# Designing an antibody Fv against a Haloprofundus DUF7344 protein

The target is a DUF7344 domain-containing protein from Haloprofundus, and the sequence here may be a single domain of it. The site is a largely acidic surface formed by helices and their adjoining loops.

Target sequence: MTQYSHKFALKRSRATELTATEYHRLHASKQRRTALDVLESRNPPVDLEELAAAIAARAEGMGTADDEAIDRIALRLHHAHLPMMADLGVIDYDPDVKSVEFCPRRSDSRTT

Starting antibody Fv: VH: QVQLQQPGAELVKPGASVKLSCKASGYTFTDRAIHWVKQRPGHGLEWIGEIDLEKDEINYNEKIQKKATLTADKSSSTAFMQLSSLTSEDSAVYYCARSKSYKYLNVWGAGTTVTVSS VL: DILLTQSPAILSVSPGERVSFSCRASQSIGSKLHWYQQRTNGSPRLLIKYADILSSGIPSRFSGSGSGTDFTLSINSVESEDIANYYCQQHQQLPLTFGSGTKLEIK

Computed backbone of the complex, before any changes:
């Protein structure tokens, strides 16, 4: 049985609770957790490379990101993470413009 | 290693033209954009334009009198900027620089010093 | 065009001091602000991308902050090799524009 609820609304028009399974899928990746943190700290829309650079910098510490790391993370975001997060309704991702249109709210509460 | 090679200096007469070169190495030339930036003594950096080899697009700074023509030779991995009808105001260092899809300039050439003297 | 105003024109500090460079945009540019170092007789070198992300190979004493219209580059302990001009650049829209620069001097 799912054990999580979405304590914060995703975006106001889509404020629905995540199931525990969906919550665990969303938070299973460090890159997805870091992406959520970056999106909450920046003004939307956030473009793909900006998001990838911020994730790379946090992974390496000291705020440094090399271009190869940014490229690898951008590919993973574009092909896997952002589509999955959009499918869960946590973000809107436009893959043609390569921008994230709004920032989700996070929840650590459960619904069962 | 990624490099952009430019000749060091060009001395030209007023009214003449010059074609500046920027030879790229260490990466796939057609996957990036090449930008040109002017720096006059006592003035800051001024963007002239870009040739985006991935998208086959050329963008110029529309706020500047158009003196530049940007081209590229993909077979030699070389970008060019031709400056025409030169005056003393065109005396400057001209840099080429590279970007990816996003427009920060992560690799720069050493610059070509153009001197227009009467 | 987006105007970037850098201040002051010259910063004069002692070795080991913290120094900050200001860049102000004439309209909001989000985080699309980049910083460059240019030493005497050198080409510009990318220091910071997207306001606060260090480029590879840049010493950790450099940092950036800001969003919207107000941006800051900082060096937390200035070294003699940091003597240079510093420029900000935006890519929110074409044409790309640079600030007028701030020269860092060591007393």
């Amino acid at each position: 049985m799912t054990q999580y609820s979405h304590k914060f609304a995703l975006k106001r028009s889509r404020a629905t609770e995540l199931t525990a399974t969906e919550y665990h899928r969303l938070h299973a990746s460090k890159q997805r957790r870091t992406a959520l943190d970056v999106l909450e700290s920046r003004n939307p829309p956030v473009d793909l490379e900006e998001l990838a650079a911020a994730i790379a910098a946090r992974a390496e510490g000291m705020g440094t990101a090399d271009d190869e790391a940014i490229d690898r993370i951008a590919l993973r975001l574009h092909h896997a993470h952002l589509p999955m997060m959009a499918d869960l309704g946590v973000i809107d991702y436009d893959p043609d413009v390569k921008s994230v249109e709004f920032c989700p709210r996070r929840s650590d509460s459960r619904t069962t | 290693q990624v490099q952009l090679q430019q000749p060091g200096a060009e001395l030209v007469k007023p009214g003449a033209s010059v074609k500046l070169s920027c030879k790229a190495s260490g990466y796939t030339f057609t996957d990036r954009a090449i930008h040109w930036v002017k720096q006059r003594p006592g003035h800051g950096l001024e963007w002239i334009g870009e040739i985006d080899l991935e998208k086959d697009e050329i963008n110029y700074n529309e706020k500047i009198q158009k003196k530049a023509t940007l081209t590229a030779d993909k077979s030699s991995s070389t970008a060019f900027m031709q400056l025409s009808s030169l005056t003393s105001e065109d005396s400057a260092v001209y840099y080429c620089a590279r970007s990816k899809s996003y427009k920060y300039l992560n690799v720069w050439g050493a610059g070509t010093t153009v001197t227009v003297s009467s | 065009d987006i105007l970037l105003t850098q201040s002051p024109a010259i910063l004069s500090v002692s070795p080991g001091e913290r120094v900050s460079f200001s860049c102000r945009a004439s309209q909001s540019i989000g985080s699309k602000l980049h910083w460059y170092q240019q030493r005497t007789n050198g080409s510009p070198r990318l220091l910071i991308k997207y306001a606060d992300i260090l480029s590879s190979g840049i010493p950790s004493r450099f940092s950036g902050s800001g969003s919207g219209t107000d941006f800051t580059l900082s060096i937390n302990s200035v070294e003699s090799e940091d003597i240079a001009n510093y420029y900000c650049q935006q890519h929110q829209q074409l044409p790309l524009t640079f600030g007028s620069g701030t020269k860092l001097e060591i007393k």

The helices contribute E49, E50, A53, A54, D67, I70 and D71 to the site, and the loops contribute R42 to P45, D47 and T64 to D66. Binder residues carry the prefix H: for the heavy chain or L: for the light chain, and are numbered sequentially along each chain rather than by an antibody scheme. Unprefixed residues belong to the target.

All structures and outcomes here are computed, and none has been confirmed by experiment. Each trial mutates the current lead, initially the starting Fv, and is compared with it.

## Trial 1: H:K100→Y, L:G30→Y and L:D52→N

H:K100 in CDR-H3 forms a salt bridge with D71, and L:D52 in CDR-L2 forms one with R42. L:G30 in CDR-L1 has no steady contact. Mutating them together is predicted to be neutral, and the current lead stays.

H:Y100 lies against D67, E68 and D71, L:Y30 grazes P45 and E50, and L:N52 only brushes G63. Nearby, H:Y102 gains contact with A74, while H:Y104 and H:N106 pack against D67. The added packing may offset the lost salt bridges, although the individual effects cannot be separated.

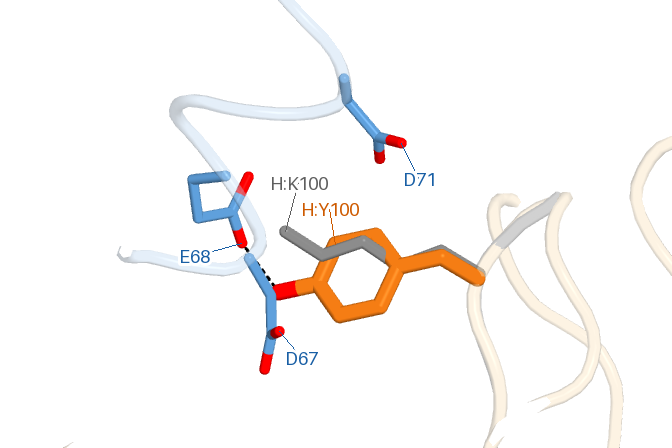
H:K100→Y beside D67, E68 and D71, with the old binder laid onto the new pose, the old side chain in gray, the new one in orange and target residues in blue. Each close-up shows one of several predicted models, with close polar atoms joined by dashes; a bond that most other predictions lack is treated as absent in the text.

## Trial 2: H:R32→N

H:R32 in CDR-H1 makes only glancing contact with D71. With asparagine in its place, predicted affinity is about the same, and the mutation is not kept. The shorter, uncharged side chain has no steady contact, which suggests that the arginine contributes little in this pose.

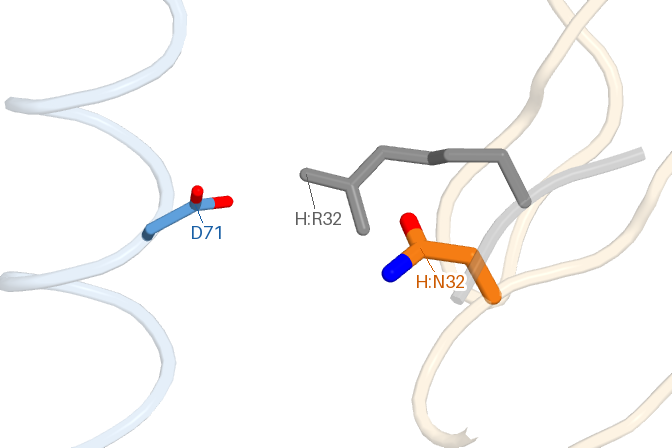
H:R32→N, shown with target residue D71.

## Trial 3: H:K100→R, L:S31→V and L:L54→V

H:K100 pairs with D71, and L:S31 in CDR-L1 hydrogen-bonds to E50. L:L54 in CDR-L2 rests on T64 and makes backbone hydrogen bonds with G63 and A65. The combined predicted effect is neutral, so the current lead is unchanged.

H:R100 preserves the D71 salt bridge and packs against D67 and D71. L:V31 exchanges hydrogen bonding to E50 for packing, and L:V54 retains only the backbone bond to G63. The salt bridge from L:D52 to R42 also disappears. Gains and losses may roughly cancel.

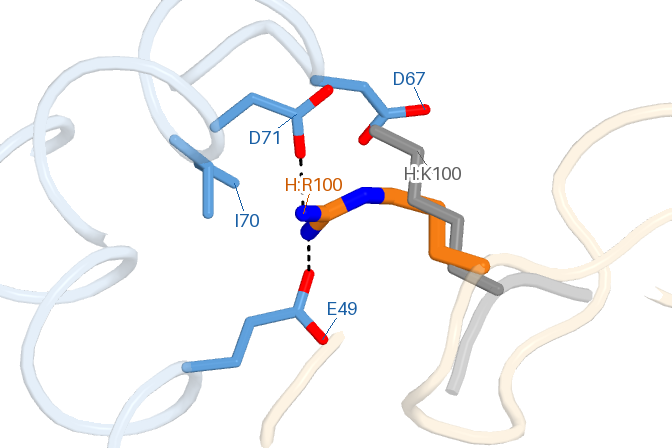
H:K100→R, shown with E49, D67, I70 and D71.

## Trial 4: H:N106→D

H:N106 in CDR-H3 hydrogen-bonds to D67. Aspartate here leaves predicted affinity essentially unchanged and is not carried forward. It puts a negative charge close to D67, which would ordinarily be unfavorable, and the contacts do not explain why this is tolerated.

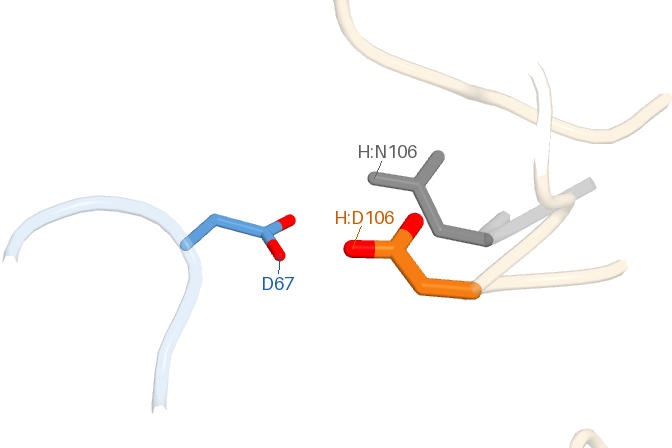
H:N106→D, shown with D67.

## Trial 5: L:Y50→K

L:Y50 in CDR-L2 packs against E49 and E50. The lysine variant is a far poorer predicted binder and is discarded.

It yields no reliable pose, so its contacts cannot be read. Although lysine complements the charge of the glutamates, a flexible chain probably cannot replace the broad, rigid packing surface of the aromatic ring.

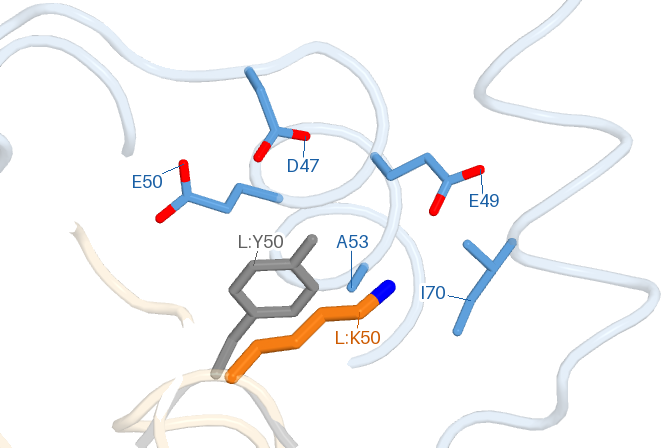
L:Y50→K, shown with D47, E49, E50, A53 and I70.

## Trial 6: L:S55→G

L:S55 in CDR-L2 just brushes T64. Glycine is predicted to be neutral, and the current lead keeps its serine. The same faint contact remains without a side chain, suggesting that the hydroxyl does little for the interface.

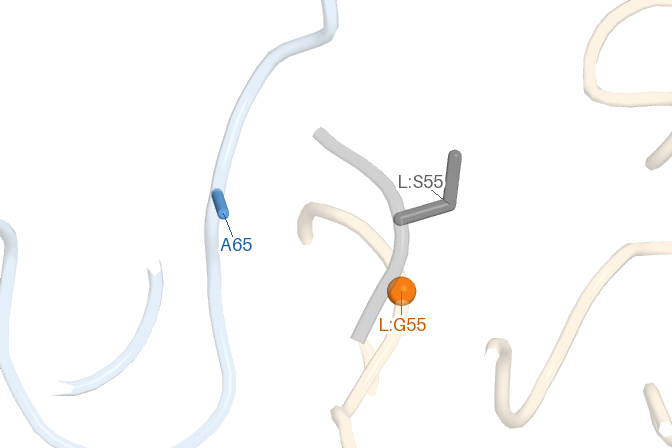
L:S55→G, shown with A65.

## Trial 7: H:K103→S, L:S55→E and L:S56→H

H:K103 in CDR-H3 has no steady contact. In CDR-L2, L:S55 grazes T64 and L:S56 packs against D66. Predicted affinity increases with these mutations, and the variant becomes the current lead.

H:S103 lightly touches E49, and L:H56 maintains the packing on D66. L:E55 brings a like charge near D67, while the framework residue L:K49 loses its salt bridge to that aspartate. Histidine may offer D66 more surface than serine does, but the contacts give no clear explanation for the gain, and no single mutation can be credited.

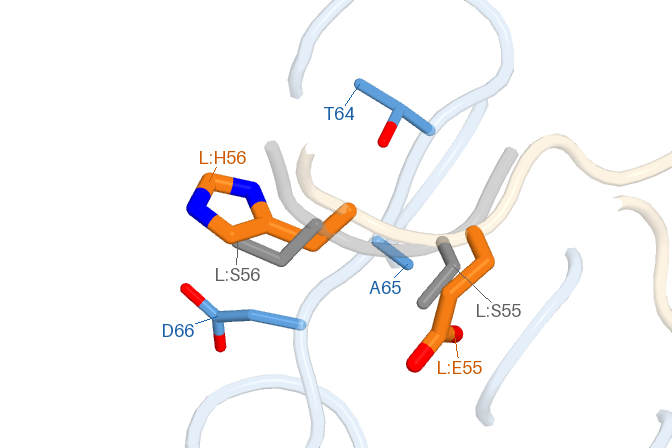
L:S56→H and L:S55→E, shown with T64, A65 and D66.

## Trial 8: H:R32→G, L:G30→L and L:I53→Y

In the current lead, H:R32 now forms a salt bridge with D71. L:G30 still has no steady contact, and L:I53 in CDR-L2 packs on the helical residues A53 and A54. The predicted effect of the combination is strongly negative, and it is dropped.

No dependable pose emerges. Glycine removes a charged partner for D71, while leucine and tyrosine add bulk on the light chain. This trial alone cannot show which change matters.

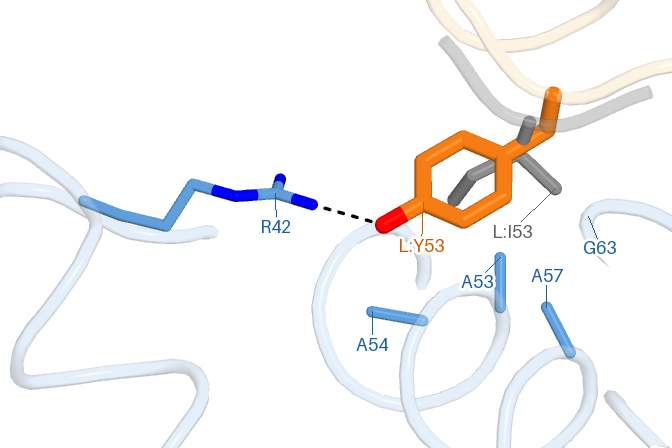
L:I53→Y, shown with R42, A53, A54, A57 and G63.

## Trial 9: L:G30→S

L:G30 has no side chain and no stable contact with the target. Serine makes no appreciable difference to predicted affinity and is not adopted. It only skims N43, probably too lightly to matter. H:K100 also gains a salt bridge with E49, without evident benefit.

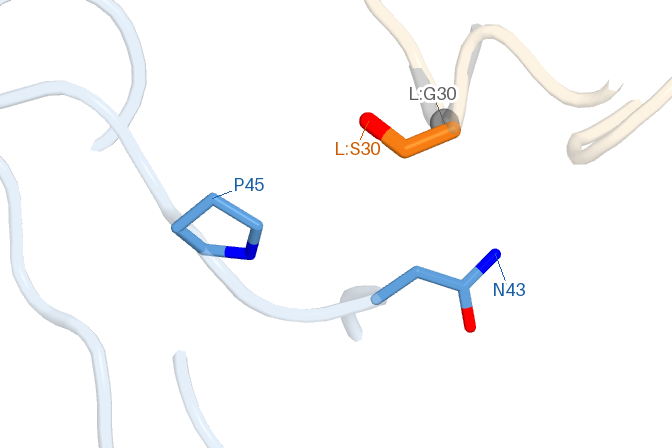
L:G30→S, shown with N43 and P45.

## Trial 10: L:L54→A

L:L54 packs on T64 and makes a backbone hydrogen bond with G63. Trimming it to alanine has a neutral predicted effect, so the current lead stands.

The T64 packing goes, but the G63 bond survives, as it does with valine in trial 3. This position appears to depend little on the size of its side chain, plausibly because its hydrogen bond uses the backbone.

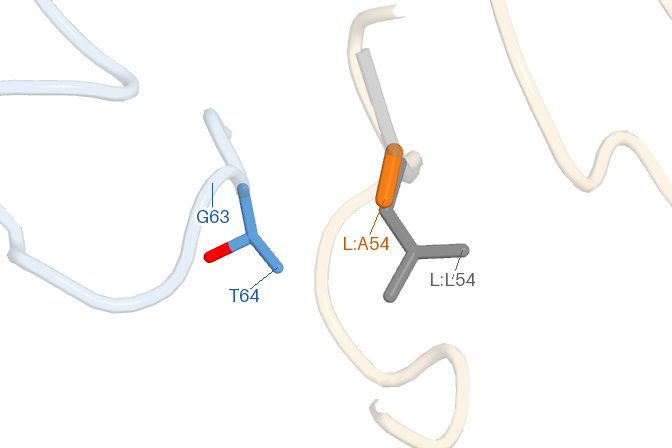
L:L54→A, shown with G63 and T64.

## Trial 11: H:Y104→K

H:Y104 in CDR-H3 both packs against E49 and hydrogen-bonds to it. The lysine variant is a comparable predicted binder and does not displace the current lead.

H:K104 forms salt bridges with E49 and D67, while H:S101 and L:Y50 gain hydrogen bonds to E49. These polar contacts seem to compensate for the lost ring, so the same substitution that is costly at L:Y50 is tolerated here.

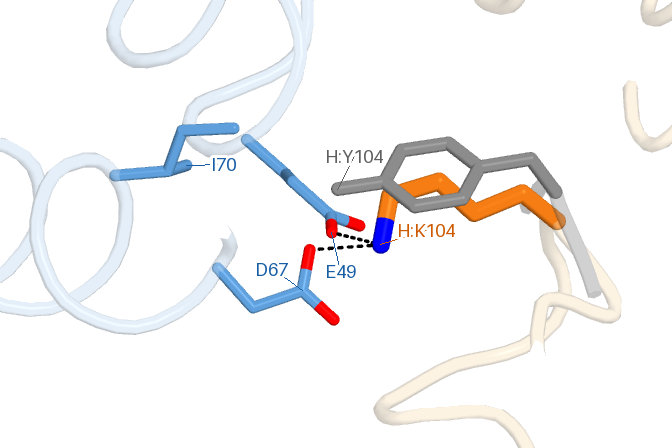
H:Y104→K, shown with E49, D67 and I70.

## Trial 12: L:I53→Y

L:I53, which sits against A53 and A54, is now mutated alone. Predicted affinity decreases sharply, and the isoleucine stays.

L:Y53 nevertheless packs on R42, A53, A54 and A57 and hydrogen-bonds to R42, as does L:S31. These added contacts do not explain the loss. One possibility is that the large ring fits poorly against an alanine-rich helix face that suits a compact aliphatic group. This mutation could by itself account for the result of trial 8.

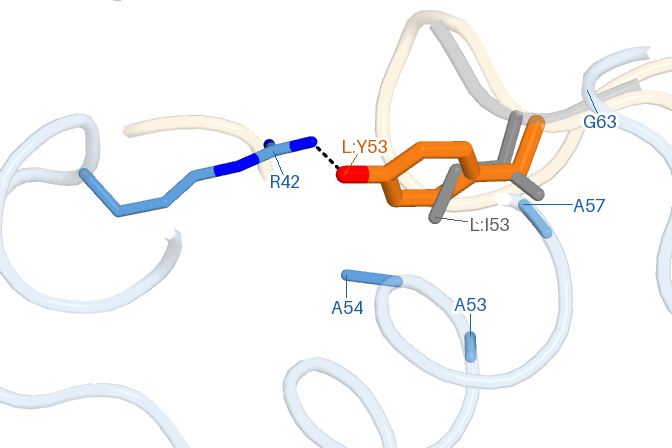
L:I53→Y as a single mutation, shown with R42, A53, A54, A57 and G63.

## Trial 13: L:Y50→V

In the current lead, L:Y50 packs on E49 and E50 and has a backbone-mediated hydrogen bond with R42. Valine is predicted to be deleterious and is not retained.

L:V50 touches E50 and A53 but loses E49 and the R42 bond. H:Y104 shifts its hydrogen bond from E49 to D67, and L:S31 gains hydrogen bonding to E50. Since both lysine and valine lower predicted affinity, the position probably needs the shape and reach of the tyrosine ring.

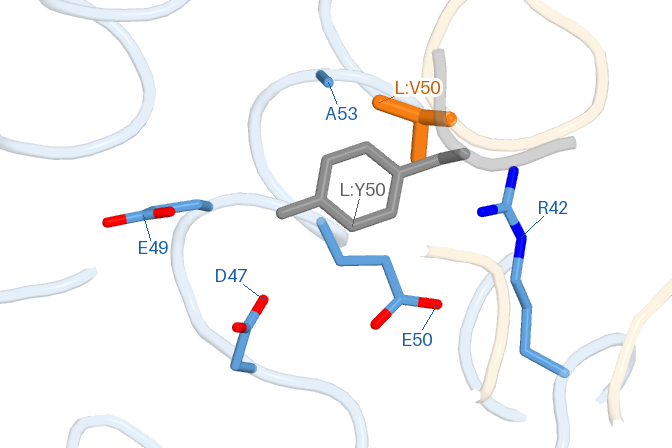
L:Y50→V, shown with R42, D47, E49, E50 and A53.

## Trial 14: L:K32→R

L:K32 in CDR-L1 is only in marginal contact with D47. The predicted effect of arginine is positive, and this variant takes over as the current lead.

L:R32 forms a salt bridge with D47 and a hydrogen bond to the backbone of P45. The charge is unchanged, so the gain likely comes from geometry: the guanidinium group reaches farther and can donate hydrogen bonds in more directions than the lysine amine.

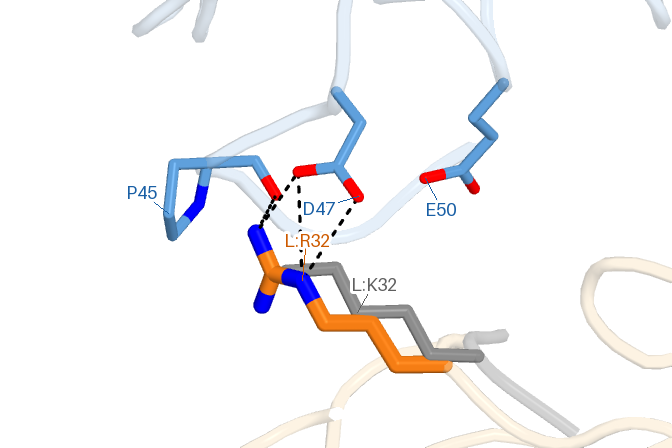
L:K32→R, shown with P45, D47 and E50.

## Trial 15: L:G30→V

L:G30 remains without a steady contact beside the target loop that carries N43. Valine is predicted to be beneficial and joins the current lead.

L:V30 packs against N43, and L:S31 regains its hydrogen bond to E50, although L:R32 loses its bond to the P45 backbone. A small branched side chain may fill space that serine only skims. The tyrosine and leucine trials include other mutations, and all the earlier variants here lack L:R32, so they do not establish a size limit.

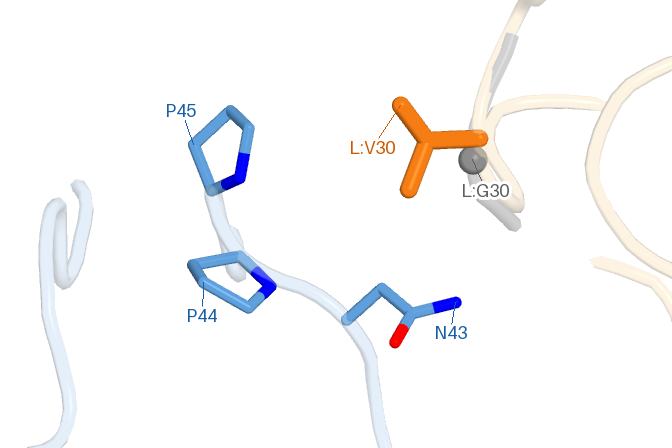
L:G30→V, shown with N43, P44 and P45.

## The final design

The best design comes from trial 15 and carries H:K103→S, L:G30→V, L:K32→R, L:S55→E and L:S56→H. It is a far better predicted binder than the starting Fv, and its modelled interface is moderately confident.

Final sequences: VH: QVQLQQPGAELVKPGASVKLSCKASGYTFTDRAIHWVKQRPGHGLEWIGEIDLEKDEINYNEKIQKKATLTADKSSSTAFMQLSSLTSEDSAVYYCARSKSYSYLNVWGAGTTVTVSS VL: DILLTQSPAILSVSPGERVSFSCRASQSIVSRLHWYQQRTNGSPRLLIKYADILEHGIPSRFSGSGSGTDFTLSINSVESEDIANYYCQQHQQLPLTFGSGTKLEIK

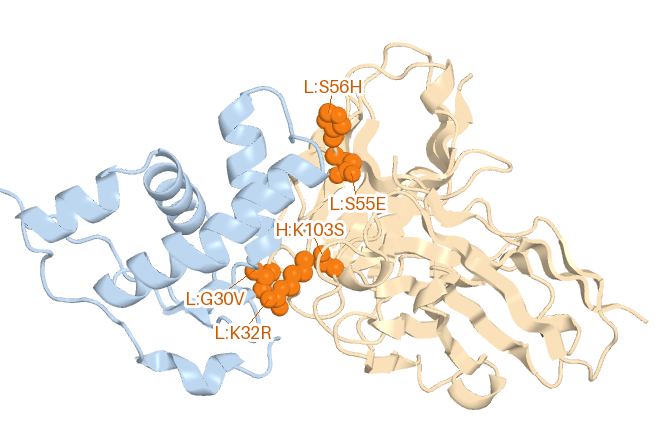
The whole final complex, with the target in pale blue, the binder in pale orange and the side chains that differ from the start as orange spheres.

## What this target wants from a binder

The predictions favor a light chain with well-fitted side chains against the helix spanning E49 to A54. L:Y50 supplies an aromatic ring across D47, E49 and E50, and L:I53 supplies a compact hydrophobic group against A53 and A54. On the adjoining loop, they favor arginine at L:32 to pair with D47 and a small branched residue at L:30 to pack on N43. L:S31, L:D52 and L:H91 add polar contacts with E50, R42 and D47, respectively.

The heavy chain meets the acidic surface with basic and polar groups. H:R32 pairs with D71, H:R98 with D67, and H:K100 with E49 and D71, while H:Y104 and H:N106 hydrogen-bond to E49 and D67, respectively. This side appears more forgiving, accepting lysine at H:104 and aspartate at H:106. L:54 likewise tolerates smaller side chains. H:S103, L:E55 and L:H56, the last packing on A65 and D66, are supported only as a set.

The predictions argue against replacing the ring of L:Y50 with lysine or valine, and against enlarging L:I53 to tyrosine. Despite the acidity of the site, neither added positive charge nor added contacts reliably raise predicted affinity, and the fit of each side chain appears to matter more.